Antibody variants against a RelE/ParE family toxin

The target is a type II toxin-antitoxin system RelE/ParE family toxin from Mobiluncus: MFIAPLAERQIDAIYAYLASALLVPETAIEIVDAIEEGILSLEVMPNQGALRKTGAYAGQYRQMFAGRFVIMYWVDDAARTVMVVAVKHTLQDF

The starting binder is an antibody Fv, its heavy (HC) and light (LC) chains each numbered sequentially: VH: EVQLVESGGGLVQPGGSLRLSCAASGFTLITYEIHWVRQAPGKGLEWVASILPAMGLTYYADSVKGRFTISADTSKNTAYLQMNSLRAEDTAVYYCARLGGLRPGDYDDRMYWGQGTLVTVSS VL: DIQMTQSPSSLSASVGDRVTITCRASQSILNYLAWYQQKPGKAPKLLIYSASSLESGVPSRFSGSRSGTDFTLTISSLQPEDFATYYCQQYLITPLTFGQGTKVEIK

Folding the sequences together gives this model.
Amino acid sequence: MFIAPLAERQIDAIYAYLASALLVPETAIEIVDAIEEGILSLEVMPNQGALRKTGAYAGQYRQMFAGRFVIMYWVDDAARTVMVVAVKHTLQDF
Amino acid sequence: EVQLVESGGGLVQPGGSLRLSCAASGFTLITYEIHWVRQAPGKGLEWVASILPAMGLTYYADSVKGRFTISADTSKNTAYLQMNSLRAEDTAVYYCARLGGLRPGDYDDRMYWGQGTLVTVSS
Amino acid sequence: DIQMTQSPSSLSASVGDRVTITCRASQSILNYLAWYQQKPGKAPKLLIYSASSLESGVPSRFSGSRSGTDFTLTISSLQPEDFATYYCQQYLITPLTFGQGTKVEIK
């Protein structure tokens, strides 16, 4: 399991917004914990996310939901590893 | 050596269109964030748009949303900014810049800038 | 959106002076802050990234620091080539945002 620096920055941005802009630090922790639990579930069920068809890597990466957030990742079957590449808020829910 | 070369700037009338190009060399732009940042004469820096070509994610400043479209052609290692319905306030030097990177070994918090291309929107 | 409030907007200083420029973020940006130097007709030049990391080839008289949402660029002994405009920039989340700039002029 690897988490790309872009995904780390995006998780940091989610936490910072909730804790310091909206002033709900307990909620920020809960949301980050839920995102991390979603990421950890990929070690057990790496193919649970739907294949995505956008961008230069169309058909090569997957997405799954953790509450209102989307976790984008790819699976290297040969190496038996998962790379989480992005975490973003769902545009449709807001 | 990481290089970004902007081109396509020039003089255009209000309501007109222009397409800027950002040719990348020394890296493959697919896995990086590509940003356009502009600077009006004598003014500060303003972020305009971003793309992450690997996943097709695009973001726009409110001031350009609906008028500008950022895109990338990965076979040419080039990003584009299509600017429509241009206004006098869009007059600026437009910089292309690289940030980030998806692969851990290639990630970079340092923004690399091109030299810019001038867009003048005037009657 | 994250606003970056930079001060002062301009300052006059002599060669050898200690110069301090501050930037405040409207919310936490952790260490995702960069400092740039810009001279007329040129692209911004990176000085500091990650709040306090010095870019390669930048003189050690430049330093950056963070206290919460307050960030400081310090030039310990101003040199003739340091007369320029300086910008802070957050890169945590889009829209990427810049401070308004600080013009450092010769006294």
């Amino acid at each position: 399991m690897f988490i790309a620096p872009l995904a780390e920055r995006q998780i940091d941005a989610i936490y910072a917004y909730l804790a310091s802009a909206l002033l709900v630090p307990e909620t920020a922790i809960e949301i980050v914990d839920a995102i991390e639990e979603g990421i950890l579930s990929l070690e057990v069920m790496p193919n649970q996310g739907a294949l995505r068809k956008t961008g230069a890597y169309a058909g090569q990466y997957r997405q799954m939901f953790a509450g209102r957030f989307v976790i984008m990742y790819w699976v290297d079957d040969a190496a038996r590893t998962v790379m989480v590449v992005a975490v973003k808020h769902t545009l449709q829910d807001f | 050596e990481v290089q970004l070369v902007e081109s396509g700037g020039g003089l255009v009338q209000p309501g007109g269109s222009l397409r800027l190009s950002c040719a990348a060399s020394g890296f493959t732009l697919i896995t990086y964030e590509i940003h356009w940042v502009r600077q009006a004469p004598g003014k500060g820096l303003e972020w305009v748009a971003s793309i992450l070509p690997a996943m097709g994610l695009t973001y726009y400043a409110d001031s350009v949303k609906g008028r500008f479209t950022i895109s990338a052609d990965t076979s040419k290692n080039t990003a584009y900014l299509q600017m429509n319905s241009l206004r006098a306030e869009d007059t600026a030097v437009y910089y292309c810049a690289r940030l980030g990177g998806l692969r851990p070994g290639d990630y970079d918090d340092r923004m690399y800038w091109g030299q810019g291309t001038l867009v003048t929107v005037s009657s | 959106d994250i606003q970056m409030t930079q001060s002062p907007s301009s300052l006059s200083a002599s060669v050898g002076d200690r110069v301090t420029i501050t930037c405040r973020a409207s919310q936490s940006i952790l260490n995702y802050l960069a400092w740039y130097q810009q001279k007329p007709g040129k692209a911004p030049k990176l000085l500091i990234y990650s709040a306090s990391s010095l870019e390669s080839g930048v003189p050690s008289r430049f330093s950056g620091s963070r206290s919460g949402t307050d960030f400081t660029l310090t030039i310990s002994s101003l040199q003739p080539e340091d007369f320029a405009t300086y910008y802070c920039q957050q890169y945590l989340i889009t829209p990427l945002t810049f401070g308004q700039g600080t013009k450092v002029e010769i006294k």

However plausible, the structures and binding effects described here are computed predictions, not measurements.

After HC P53Q+Y107E+D109Y, the binder is predicted to hold the target far more loosely than the starting design, which remains the incumbent. Originally, HC P53 makes a backbone hydrogen bond with target A56, HC Y107 rests on target P5 and hydrogen-bonds to target R9, and HC D109 has no stable contact. The variant cannot be placed reliably, and no single replacement can be blamed.

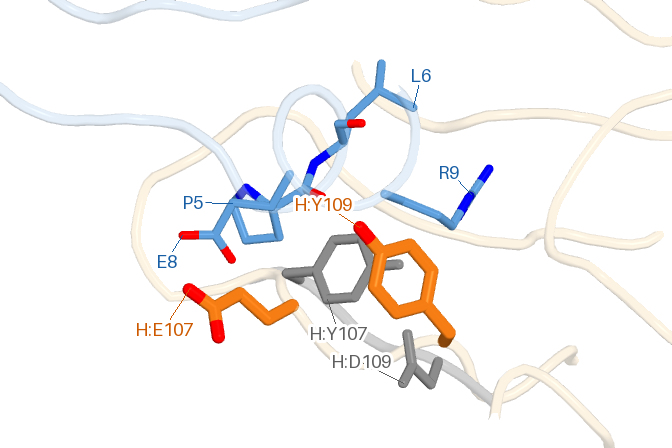
HC Y107E+D109Y overlaid on the earlier pose near target P5, L6, E8 and R9, with old side chains gray, new ones orange and target residues blue. The close-ups each come from a single predicted structure, whose polar contacts are dashed; the text goes by what most predictions agree on, which may be fewer bonds.

If the binder takes HC I30S+A54G+D109E, its complex is expected to form less readily. The smaller HC S30 and G54 only graze target Y57, HC T31 also comes off that ring, and backbone hydrogen bonds to target T54, A56 and Y57 disappear. HC 109 stays out of contact. New packing of HC L52 against target L6 apparently does not compensate.

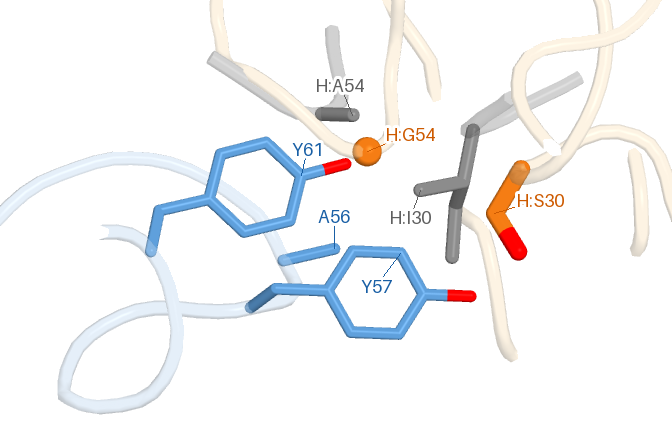
HC I30S+A54G beside target A56, Y57 and Y61.

HC P53G is flagged as probably far looser than the incumbent. The backbone hydrogen bond with target A56 goes, as do those from HC M55 to target T54 and Y61. Proline restricts the backbone and glycine frees it, so CDR-H2 may no longer hold the shape these bonds need.

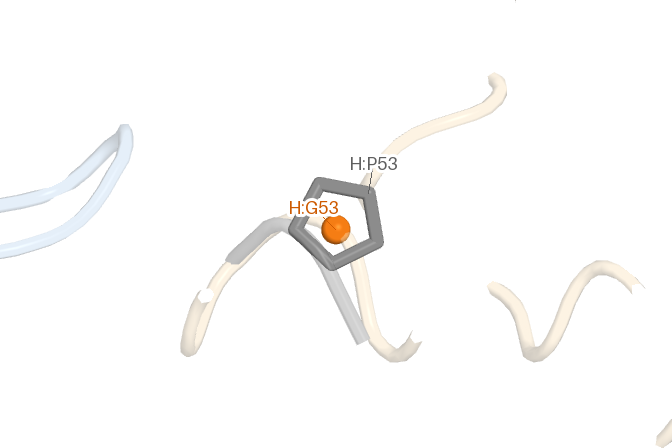
The site of HC P53G, with no target residue near enough to draw.

After HC P53Y+P104W+Y107W, the modelled grip is much looser than the incumbent's. The original residues meet target A56, M83, and P5 and R9, respectively, whereas the variant finds no dependable pose. Crowding is plausible, and losing the prolines may reshape the loops, but the effects cannot be separated.

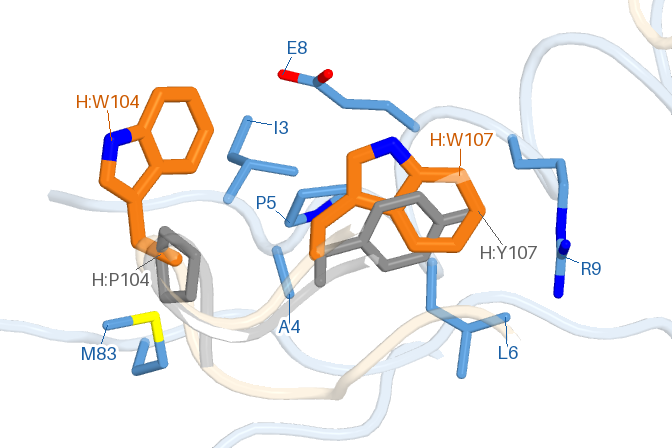
HC P104W+Y107W among target I3, A4, P5, L6, E8, R9 and M83.

With LC Y32M, the complex is predicted to form less readily. The tyrosine lies against target R9 and D12 and hydrogen-bonds to the latter. Methionine, with neither ring nor hydroxyl, keeps no lasting contact, and the binder sits differently. This suggests that the tyrosine helps anchor the light chain on this charged stretch of helix.

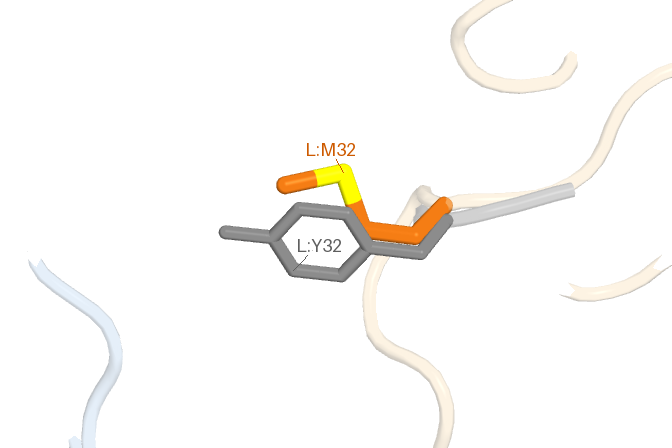
LC Y32M, with the old binder overlaid on the new pose and no target residue within drawing range.

HC L52I with LC Q27R+S28A comes up as probably looser in the model. HC I52 gains packing on target L6, and LC R27 contacts target Y17 instead of A21, but LC A28 lacks the serine's backbone hydrogen bond to target S20. Although HC I30 picks up target A56, HC M55 loses its bond to target T54 and HC L57 leaves target M72. The losses seem to outweigh the gains.

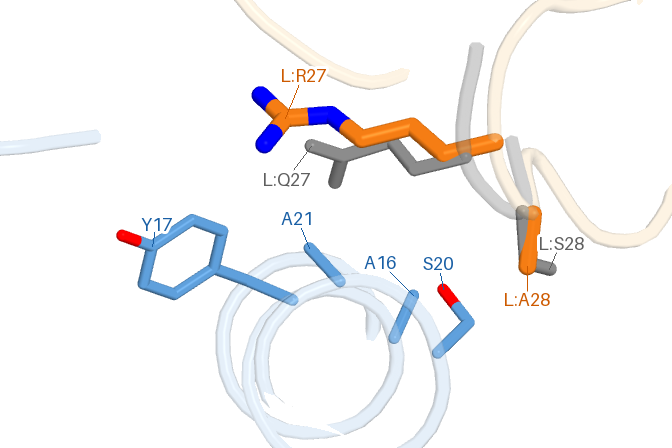
LC Q27R+S28A near target A16, Y17, S20 and A21.

After HC P53F, the binder is expected to hold on far more loosely. Proline's backbone bond with target A56 gives way to a complex with no well-defined arrangement. This replacement stands alone, so an aromatic ring here is enough to do the damage, perhaps because the CDR-H2 turn has no room for it.

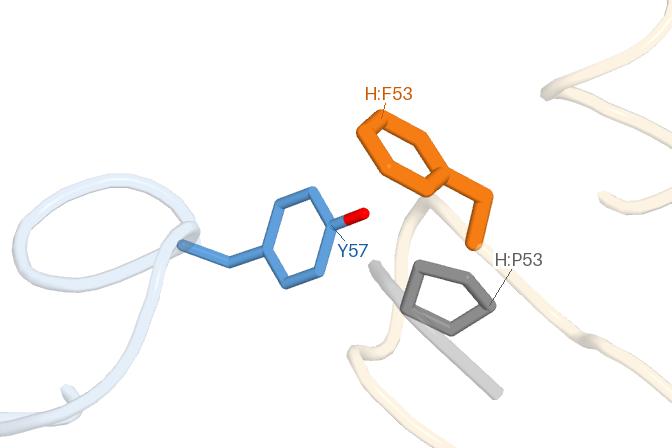
HC P53F next to target Y57.

If the binder undergoes HC G56F, the computed complex forms much less readily. The glycine only brushes target G55, yet with phenylalanine the binder cannot be positioned with confidence. There is little contact to lose, so the likelier cause is bulk close to the target loop or a distorted turn.

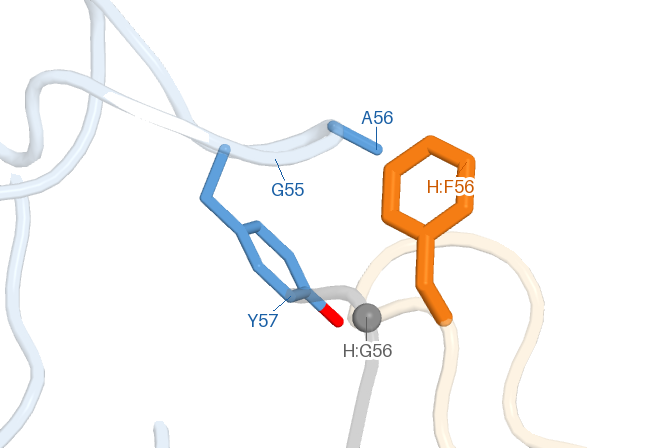
HC G56F alongside target G55, A56 and Y57.

HC A54G+G56D+Y59N is flagged as probably tighter in the prediction and becomes the incumbent. Where HC Y59 hardly reached target K88, the shorter, polar asparagine sits against target D93. HC L57 gains target F94, HC E33 target L6, and HC I30 target A56. HC D56 still only skims target G55. The costs are packing by HC 31 and 54 on target Y57 and backbone bonds from HC 53 to 55 to target T54, A56 and Y57. Engaging the target's C-terminus may repay these, though no replacement can take sole credit.

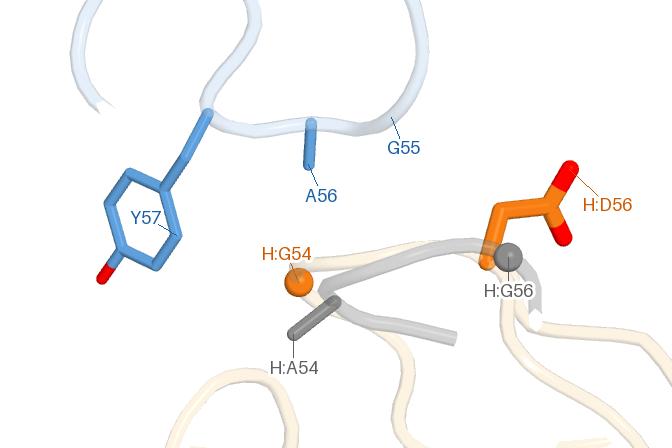
HC A54G+G56D beside target G55, A56 and Y57.

After HC I30S, the predicted hold is looser than the new incumbent's. Isoleucine covers target A56 and Y57, while serine reaches only the tyrosine. HC M55 gains a backbone bond to target R52, but LC T94 loses its hydrogen bond to the backbone of target F94. A larger nonpolar side chain seems to suit this loop better.

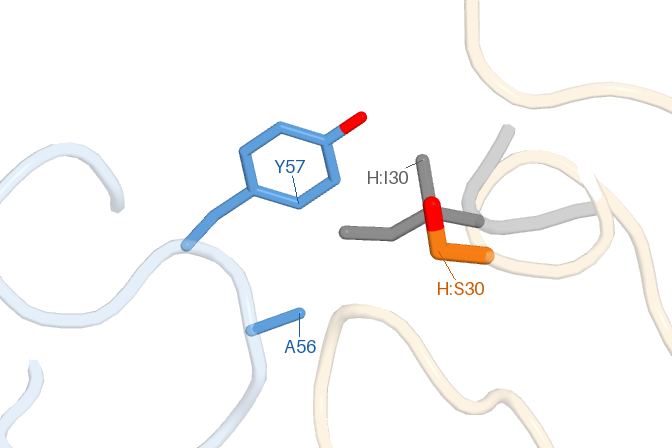
HC I30S against target A56 and Y57.

Given HC R103G, the complex is expected to assemble less readily. Arginine packs against target M83, presumably through its aliphatic stem, whereas glycine merely grazes target F2. A new backbone bond from HC M55 to target Y61 seems not to offset the lost packing and a potentially floppier CDR-H3.

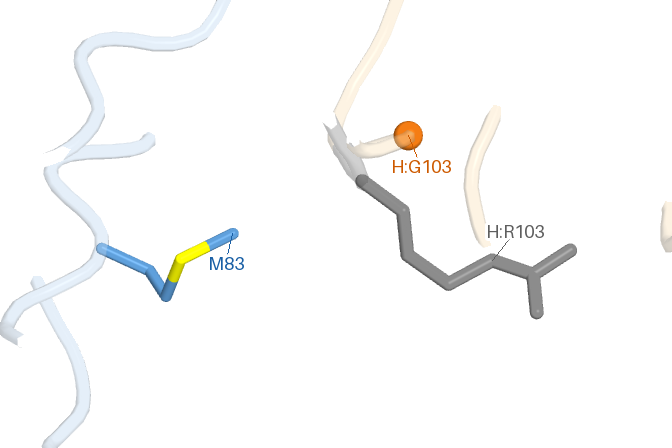
HC R103G near target M83.

HC G54F with LC L30K+L92W registers as probably far looser in the model. In the incumbent, HC G54 lightly touches target G55 to Y57 and Y61, LC L30 meets target D12, and LC L92 covers target R9, D12 and A13. The variant has no trustworthy pose. Either new aromatic could crowd the interface, but neither is tested alone.

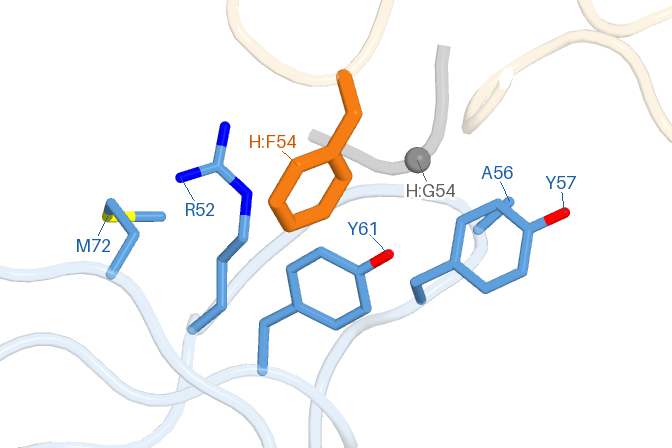
HC G54F amid target R52, A56, Y57, Y61 and M72.

After HC S50D, the binder is computed to hold on more loosely. Serine just reaches target F94, aspartate makes no consistent contact, and the bond from LC T94 to the backbone of target F94 is lost. A carboxylate is probably unwelcome beside this hydrophobic, chain-ending residue.

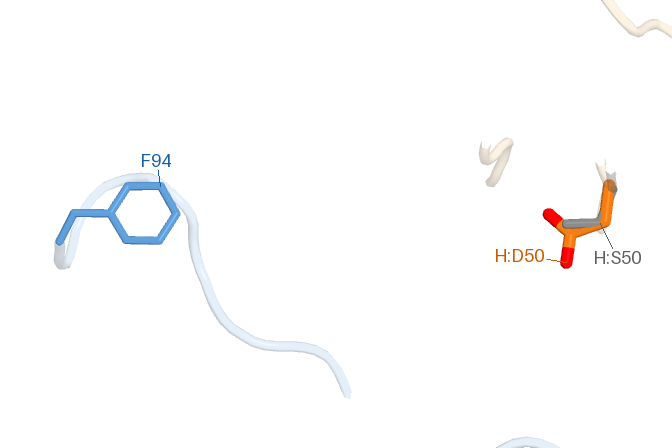
HC S50D next to target F94.

If the binder takes HC L102N with LC L30I+L92T, the modelled complex forms less readily. HC N102 still meets target V85 and LC I30 target D12, but LC T92 keeps only target A13, giving up R9 and D12. HC I30 also leaves target A56, while HC M55 gains a backbone bond to target R52. Thinner coverage of the helix, or a polar amide against valine, could be responsible.

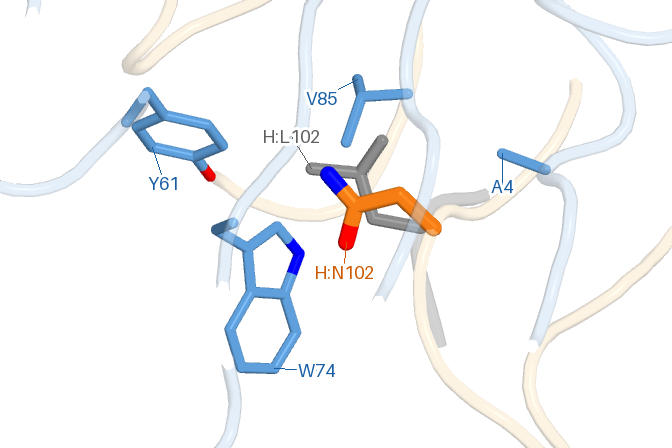
HC L102N among target A4, Y61, W74 and V85.

HC P53S is flagged as probably tighter in the prediction and is carried forward. In this incumbent the proline only grazes target A56, and serine restores the backbone hydrogen bond. HC T31 regains target Y57, HC M55 bonds through its backbone to target Y61, and HC E33 reaches target F94. Serine may let the turn settle without glycine's looseness or phenylalanine's bulk, although those were tried before CDR-H2 was remodelled.

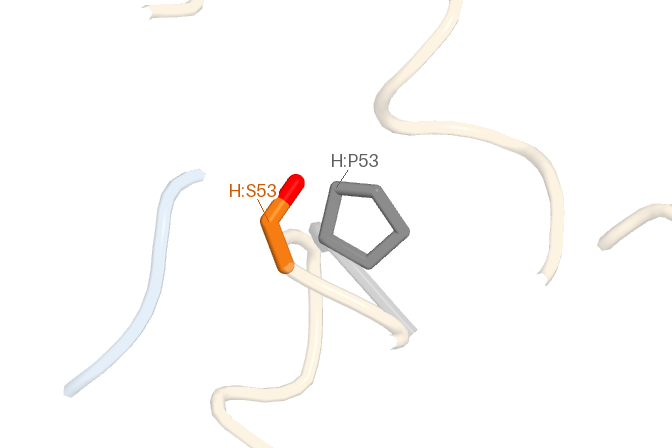
The site of HC P53S, with no target residue close enough to show.

After HC L29I+T31S with LC L30P, the binder is predicted to hold on more tightly, and this variant becomes the incumbent. HC S31 hydrogen-bonds to target Y57 where threonine only packed. HC 29 has no regular contact before or after, and LC P30 trades packing on target D12 for a light touch on target A16. The new bond is an attractive explanation, but either of the other replacements could help by shaping its loop.

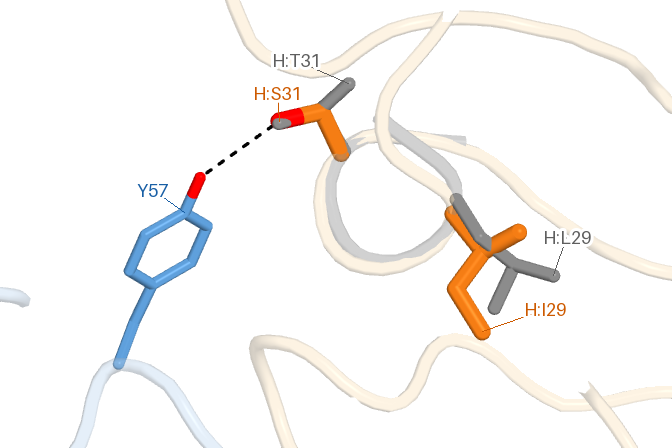
HC L29I+T31S near target Y57.

If the binder undergoes HC I30S+D56G+R103G, the complex is expected to form far less readily. In the incumbent, HC I30 lies on target A56 and Y57, HC D56 on target T54 and G55, and HC R103 on target W74. Trimming them together leaves no reliable pose. HC I30S and R103G each hurt alone earlier, while the share of HC D56G is unknown.

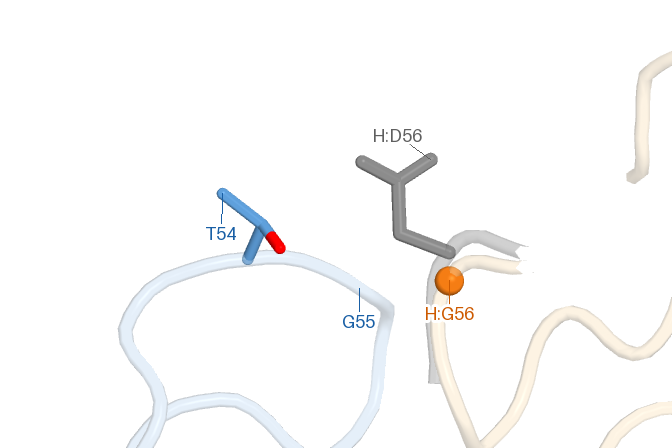
HC D56G overlaid on the earlier pose beside target T54 and G55.

The best design overall carries HC L29I+T31S+P53S+A54G+G56D+Y59N and LC L30P. It has a confidently modelled interface and is predicted to bind far better than the start: VH: EVQLVESGGGLVQPGGSLRLSCAASGFTIISYEIHWVRQAPGKGLEWVASILSGMDLTNYADSVKGRFTISADTSKNTAYLQMNSLRAEDTAVYYCARLGGLRPGDYDDRMYWGQGTLVTVSS VL: DIQMTQSPSSLSASVGDRVTITCRASQSIPNYLAWYQQKPGKAPKLLIYSASSLESGVPSRFSGSRSGTDFTLTISSLQPEDFATYYCQQYLITPLTFGQGTKVEIK

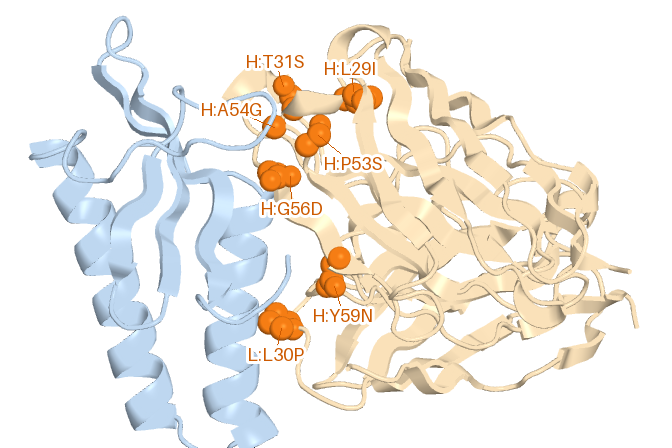
The whole final complex, with the target pale blue, the binder pale orange and side chains that differ from the start as orange spheres.

The predictions favor a binder that fits closely to the target loop from T54 to Y57. Small residues at HC 53 and 54, serine and glycine in the best design, allow backbone pairing with it, flanked by nonpolar HC I30, hydrogen-bonding HC S31 and compact HC D56. The target's neighboring hydrophobic surface suits nonpolar partners: HC M55 on target Y61, M72 and V85, HC L102 on target Y57 and V85, and HC P104 on target F2 and M83. The long HC R103 adds packing on target W74, and aromatic HC Y107 covers target I3 to P5.

On the target helix, the favored arrangement is a salt bridge from HC E33 to target R9, a ring and hydroxyl from LC Y32 at target R9 and D12, and a leucine at LC 92 spanning these and target A13. At the target's C-terminus, HC L52 and L57 pack around F94 while polar HC N59 and LC T94 hydrogen-bond to its backbone.

The predictions disfavor aromatics at HC 53 and 56 and possibly 54, glycine at HC 53 or 103, serine at HC 30, aspartate at HC 50 and methionine at LC 32. Preferences that rest on grouped replacements or on contacts alone are more tentative.